# Interface mutations in a minibinder against a Sphingomonas Mrr-like protein

Target sequence: MQNLFGVKPQPPMEQLWLDTLLQVLKPSAQRGIRRFTMADVQRLMAEPLDHVPHHVRAPGFAAATGWMTAKGFWLERADGSFVLTPAGVDALGVSGSDEEAASETPPSAPGS

Starting binder sequence: SNHPTDEEQLVLALFKYNFRVNMKKGDIKEKKKVIETLKAFLKEFRESGDASEKVIKELEKLLEKAEKAA

Folding the sequences together gives this model.
């Protein structure tokens, strides 16, 4: 069991934040969206953070987006947007492991 | 000790959101993960002795709801 406070890294807080970010991104990713601006992410996170004062959420939010990058779940583009990696899509639960539908059908991203 | 820290307020907000979403549409695996994480936070909060009583009570209420629904 992980310690939220004290002398060790705080894996439960990291996990809770990552779970929350993944949860808010999941509906968009299920619709095929793979690129998110910081404004998009902030807008999506407004719901879980609705009653949290800004000074409380801002540092945690900055750390959590960094954890997404560090875990390799998305890549930051030169324009400041984030693009989900295959690992990020899998972490969201929208990967083929969920559907069992083999790679034979090409339900690839719509567009391009 | 009786006032929520910034981190405690954040933990509570994130759990409230995850419970709302997972109690409504999450599968059994996602519900179990949220419950396990919540139990871990409660254990650490009680053992530390520094956590706000208000936050502990709110988290216990969420855990009770989650276990009743499961």
């Amino acid at each position: 069991m992980q310690n939220l406070f004290g002398v060790k890294p705080q894996p439960p807080m990291e996990q809770l934040w990552l779970d929350t970010l993944l949860q808010v991104l999941k509906p968009s990713a299920q619709r095929g969206i793979r690129r998110f601006t910081m404004a998009d992410v902030q807008r999506l996170m407004a719901e879980p953070l609705d009653h949290v004062p800004h000074h409380v959420r801002a540092p945690g939010f900055a750390a959590a987006t960094g954890w997404m990058t560090a875990k390799g779940f998305w890549l930051e583009r030169a324009d400041g947007s984030f693009v989900l990696t295959p690992a990020g899509v899998d972490a969201l639960g929208v990967s083929g492991s969920d559907e069992e539908a083999a790679s034979e059908t090409p339900p690839s991203a719509p567009g391009s | 000790s009786n006032h929520p820290t910034d981190e405690e307020q954040l933990v509570l907000a994130l759990f409230k959101y995850n419970f709302r979403v997972n109690m409504k549409k999450g599968d059994i695996k996602e519900k179990k993960k949220v419950i396990e994480t919540l139990k871990a936070f409660l254990k650490e909060f009680r053992e530390s002795g520094d956590a706000s009583e208000k936050v502990i009570k709110e988290l216990e209420k969420l855990l009770e709801k989650a276990e009743k629904a499961a």

The target is a Sphingomonas protein containing a restriction system Mrr-like N-terminal domain, and the sequence shown may be only one domain of it. The site comprises helical residues from P12 to K26 and a second stretch, E47 to V56, that includes a loop at H51, V52 and P53.

The 70-residue binder initially meets this surface through its first helix, from D6 to V21, and through K33 and F41 on its second. All structures and binding effects described here are computed, and are plausible estimates rather than measurements. Each trial mutates the working design, the best obtained so far, and is compared with it.

## Trial 1. E7R, L14N, Y17V and V21I

I would call E7R, L14N, Y17V and V21I a large loss for predicted binding. In the working design, binder L14 lies against target L16, W17 and T20, while binder Y17 spans target T20, V24, E47 and P48. The variant cannot be placed reliably, but a polar asparagine and a short valine plausibly leave this largely nonpolar surface poorly covered.

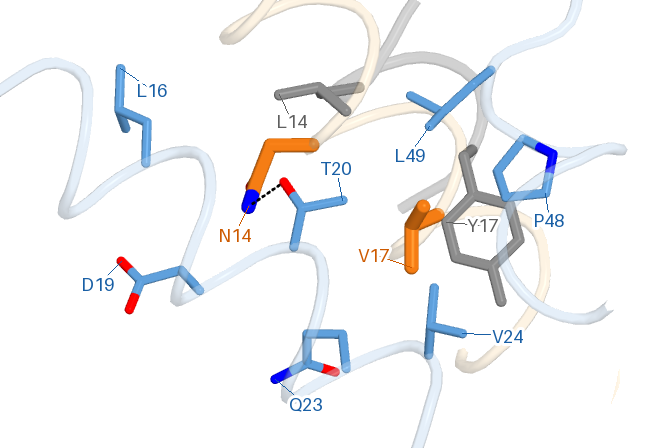
Binder Y17V and L14N, with old side chains gray and new ones orange, beside target residues including L16, T20, V24 and P48 in blue. The close-ups each come from a single predicted structure, whose polar contacts are dashed; the description keeps to bonds found in a majority of the models.

## Trial 2. F15Y and N18T

For the F15Y and N18T variant, we expect weaker binding than the working design's. Binder F15 originally touches target L16, and binder N18 hydrogen-bonds to target T20. No dependable structure emerges, so whether the tyrosine hydroxyl or the shorter, branched threonine is responsible remains open.

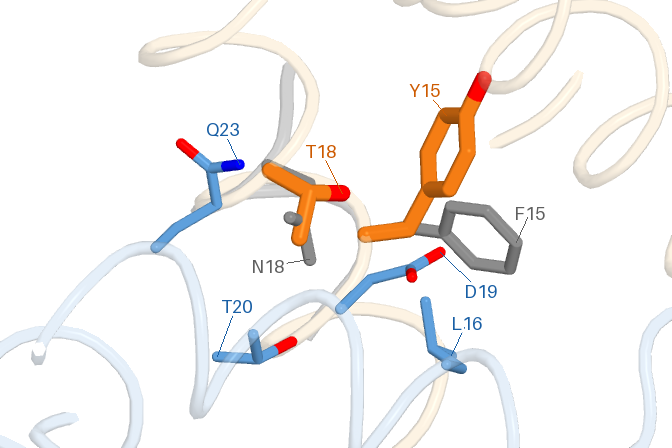
Binder N18T and F15Y beside target L16, D19, T20 and Q23.

## Trial 3. R20A and K33Y

The R20A and K33Y variant underperforms the working design in predicted binding. Binder R20 and K33 form salt bridges with target E47 and D19, respectively, and neither replacement is charged. Losing these pairings is a likely cost, although the new arrangement is uncertain.

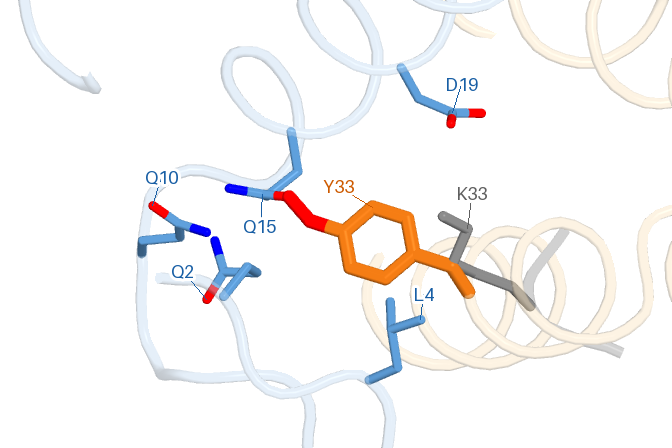
Binder K33Y with target Q10, Q15 and D19.

## Trial 4. E7Q, F15Y, N18S and E44Q

Together, E7Q, F15Y, N18S and E44Q count as a predicted loss. Beforehand, binder E7, F15 and N18 meet target M13, L16 and T20, respectively, while binder E44 grazes target L4. The variant has no trustworthy placement, but its overlap with trial 2 casts suspicion on the mutations at 15 and 18.

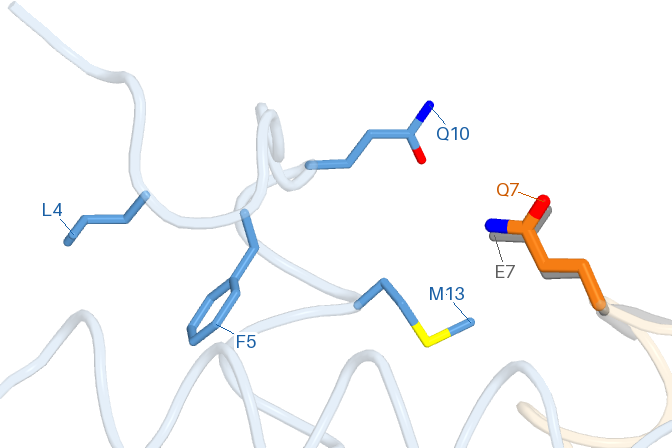
Binder E7Q near target L4, F5, Q10 and M13.

## Trial 5. A13S, Y17S, N18F and V21I

With A13S, Y17S, N18F and V21I, binding is expected to weaken. Serine is too short to reproduce the reach of binder Y17 from target T20 to P48, and phenylalanine cannot form the hydrogen bond from binder N18 to target T20. Either could matter, but the variant's contacts are unresolved.

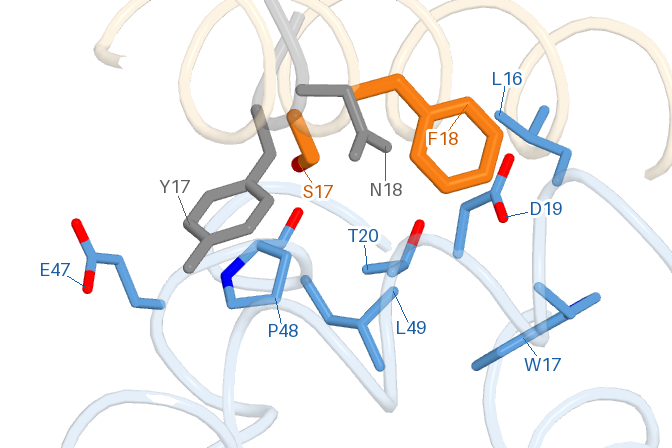
Binder Y17S and N18F, overlaid on the earlier design's pose, with target L16, T20, E47 and P48.

## Trial 6. E7F, L10W, V11K and V21N

The E7F, L10W, V11K and V21N variant falls short of the working design in modelled binding. Binder E7, L10 and V11 cluster around target M13, with L10 also reaching target W17 and V56. Two bulky rings and a lysine may crowd this nonpolar patch, though no reliable structure confirms it.

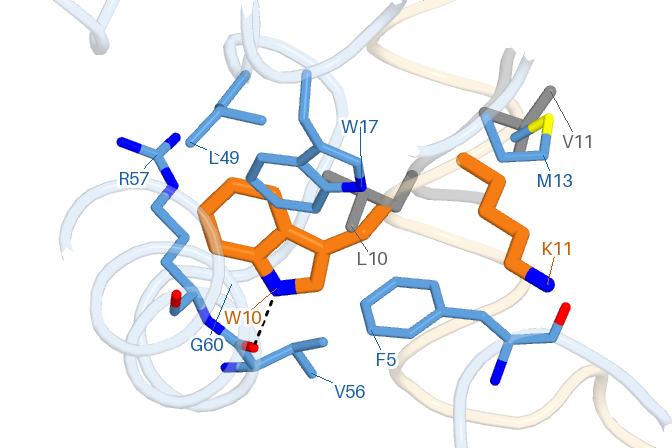
Binder L10W and V11K near target M13, W17 and V56.

## Trial 7. L10I, A13I, Y17M and N18R

I would call L10I, A13I, Y17M and N18R neutral for predicted binding, so the starting design is retained. The binder shifts, and its R18 trades asparagine's hydrogen bond to target T20 for one to Q23 and a salt bridge with D19. Binder M17 still covers target T20 and P48. Binder D27 pairs with target K26, but binder R20 loses target E47, so gains and losses may cancel.

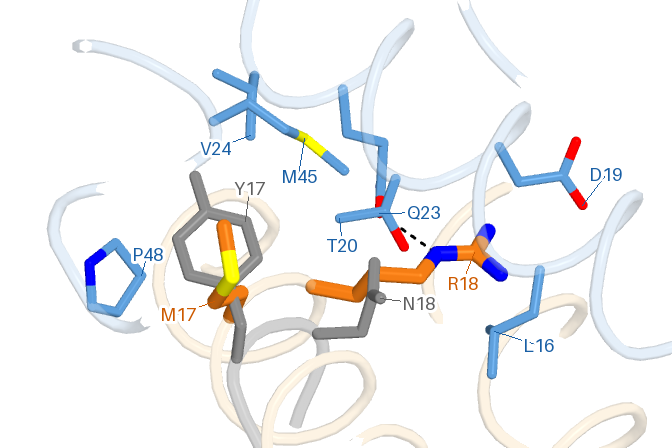
Binder Y17M and N18R with target D19, T20, Q23, M45 and P48.

## Trial 8. L10A and N18L

For L10A and N18L, we expect much stronger binding, and both enter the working design. Where binder L10 pressed against target M13, W17 and V56, alanine only brushes them. Binder L18 replaces a hydrogen bond with packing against target T20 and Q23. Nearby, binder A13 gains target H51 and V52, and binder D6 moves from target V56 to P53. The smaller alanine may let the helix settle against the target loop, but neither mutation can be credited alone.

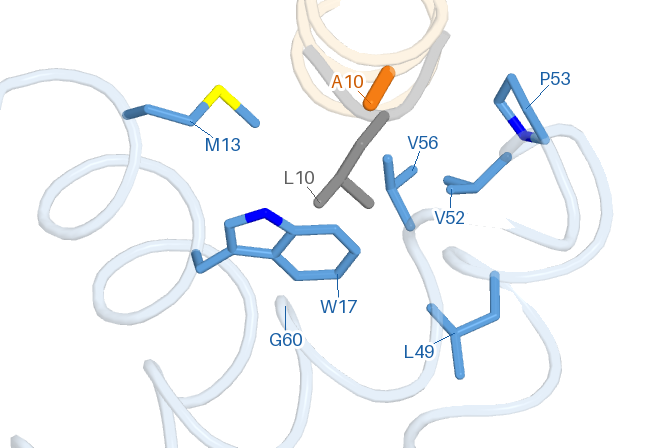
Binder L10A facing target M13, W17, V52, P53 and V56.

## Trial 9. Y17W, T37R, F41I and E53K

The Y17W, T37R, F41I and E53K variant outperforms the working design in predicted binding and replaces it. The broader ring of binder W17 keeps tyrosine's partners and adds target Q23. Binder T37 scarcely reached target D19, whereas the long, positive R37 forms a salt bridge with it and hydrogen-bonds to target Q15. Binder I41 keeps target P12 and L16 but releases M13, and binder position 53 has no persistent contact. The contacts suggest W17 and R37 as contributors without isolating either.

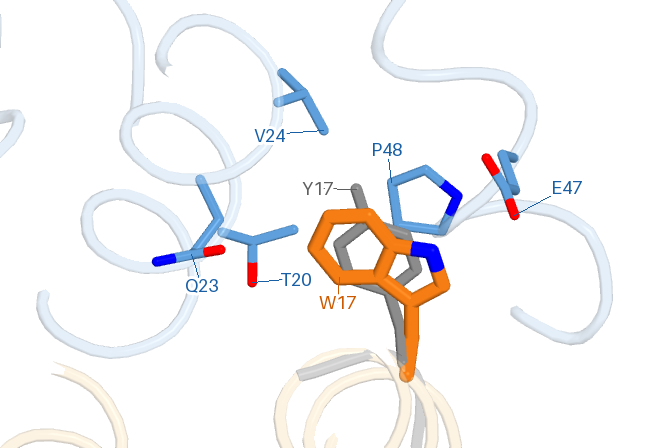
Binder Y17W against target T20, Q23, V24, E47 and P48.

## Trial 10. L14M and V21K

L14M and V21K amount to a predicted loss. Binder M14 keeps leucine's contacts with target L16, W17 and T20 but exchanges P48 and V52 for L49. Binder K21 only skims target Q23, where valine rested. Binder Q9 and A13 also lose the target loop, suggesting a less snug seat for the helix.

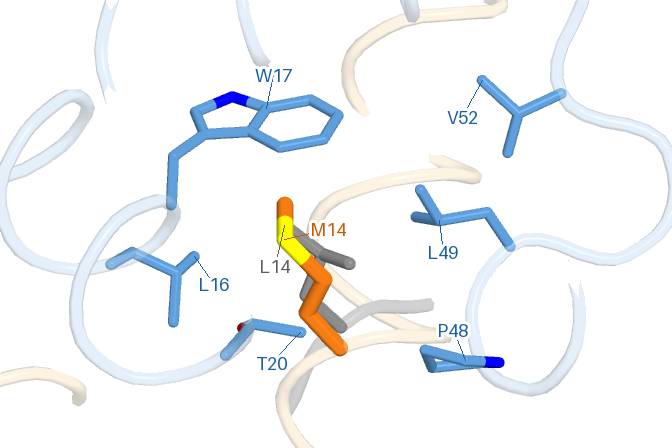
Binder L14M among target L16, W17, P48, L49 and V52.

## Trial 11. L14M and F45Y

For L14M and F45Y, expected binding is weaker than the working design's. Binder Y45 gains target M13, but binder M14 makes the same exchange as before and the same loop contacts vanish. This repetition implicates methionine, whose unbranched chain seems to fit less well than leucine despite being similarly hydrophobic.

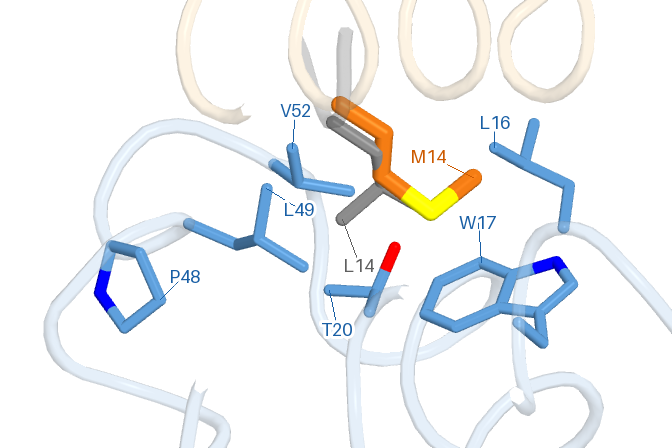
Binder L14M with target L16, W17, T20, P48, L49 and V52.

## Trial 12. P4M and E44M

The P4M and E44M variant surpasses the working design in computed binding, and both mutations are carried forward. Binder E44 rested on target P12, whereas M44 covers both P12 and M13, a nonpolar pair that should suit methionine better than a carboxylate. Binder A13 loses target V52. Binder position 4, in a loop, has no lasting contact before or after, making E44M the likelier contributor.

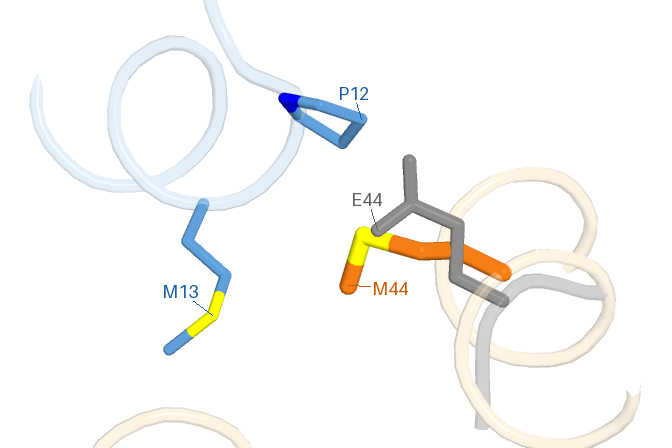
Binder E44M beside target P12 and M13.

## Trial 13. V21K and E30D

I would call V21K and E30D neutral for predicted binding, and neither is kept. Binder K21 trades valine's packing against target Q23 for a salt bridge with E47. Binder D30 preserves glutamate's pairing with target K26 and adds a hydrogen bond to Q23. These polar links may merely repay the cost of displacing water.

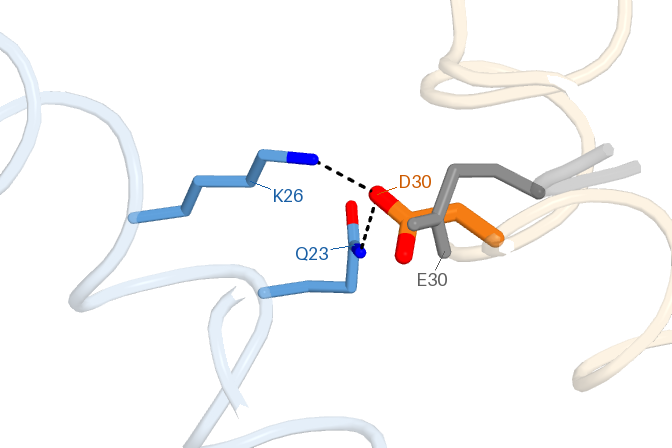
Binder E30D beside target Q23 and K26.

## Trial 14. A10I, W17K, K24L and I41V

With A10I, W17K, K24L and I41V, we expect far weaker binding. Binder K17 pairs with target E47 and touches P48, but abandons tryptophan's contacts with T20, Q23 and V24. Binder I10 presses into target W17, V52 and V56, while binder D6 and Q9 lose target P53. Binder V41 loses target L16. Reduced coverage and a displaced helix may both contribute.

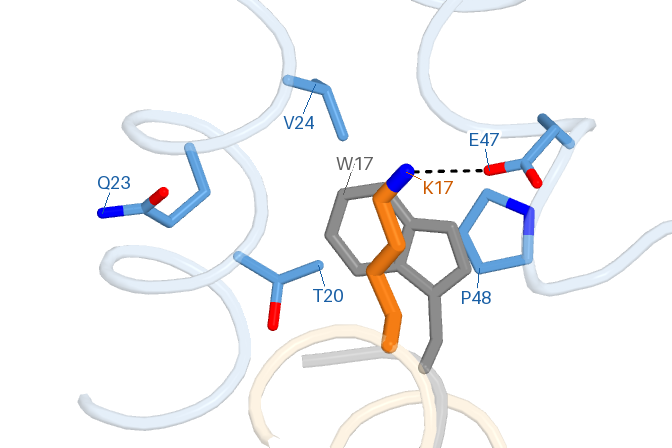
Binder W17K with target T20, Q23, V24, E47 and P48.

## Trial 15. F15L, W17S, K25T and E30D

The F15L, W17S, K25T and E30D variant greatly underperforms the working design in predicted binding. Binder L15 and D30 retain target L16 and K26, respectively, and K25T removes a positive charge near target K26. Binder S17, however, keeps only target P48 among tryptophan's partners, making the missing ring the most plausible cause.

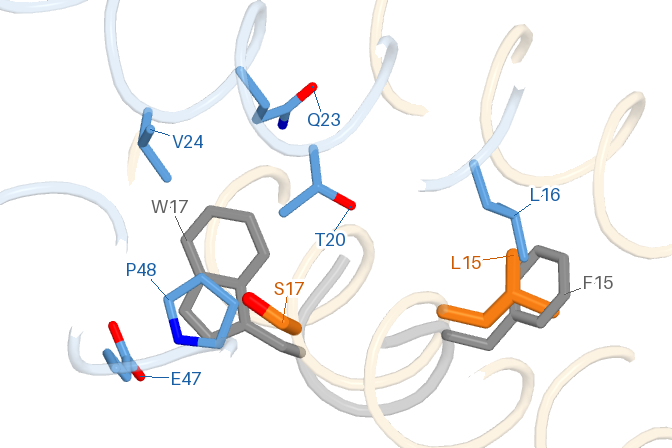
Binder W17S and F15L with target L16, T20, V24 and P48.

## Trial 16. A10V, L14F, V21T and K24R

A10V, L14F, V21T and K24R together are a large predicted loss. Binder A10 and L14 both face target W17 and V52 in the working design, and enlarging both could overfill that space. This remains conjecture, because the variant cannot be positioned with confidence.

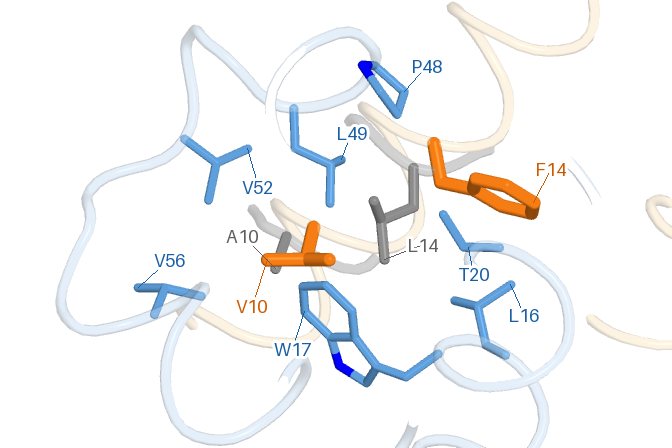
Binder L14F and A10V near target L16, W17, P48, V52 and V56.

## The final design

The best design comes from trial 12 and carries P4M, L10A, Y17W, N18L, T37R, F41I, E44M and E53K. Its interface is confidently modelled, and its predicted binding is far better than the starting design's.

Final binder sequence: SNHMTDEEQAVLALFKWLFRVNMKKGDIKEKKKVIERLKAILKMFRESGDASKKVIKELEKLLEKAEKAA

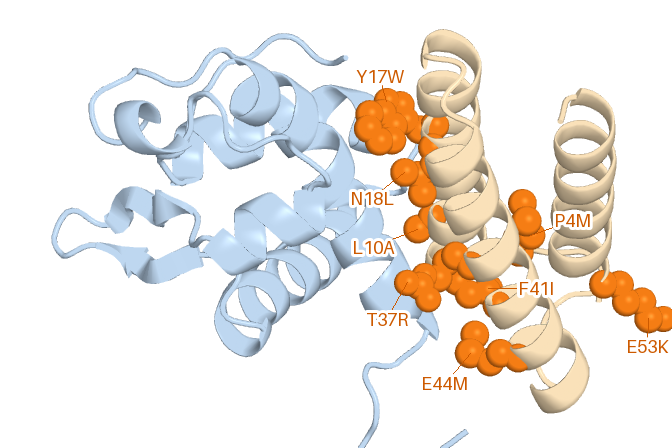
The final complex, with the target pale blue, the binder pale orange and side chains that differ from the start as orange spheres.

## What the target asks of a binder

The predictions favor a closely fitted nonpolar face on the binder's first helix. This means alanine at 10 beside the target loop, leucine at 14 between target L16, W17, P48 and V52, a broad ring such as tryptophan at 17 spanning target T20 to P48, and leucine at 18 against target Q23.

Around this core, they favor nonpolar binder residues at 41 and 44 over target P12, M13 and L16, and complementary charges, with binder R20, E30 and R37 facing target E47, K26 and D19, respectively.

Because the mutations came in groups, individual preferences remain inferences. The predictions nevertheless argue against enlarging binder A10, replacing L14, putting a small or charged residue at 17, or removing the positive charges that meet the target's acidic residues.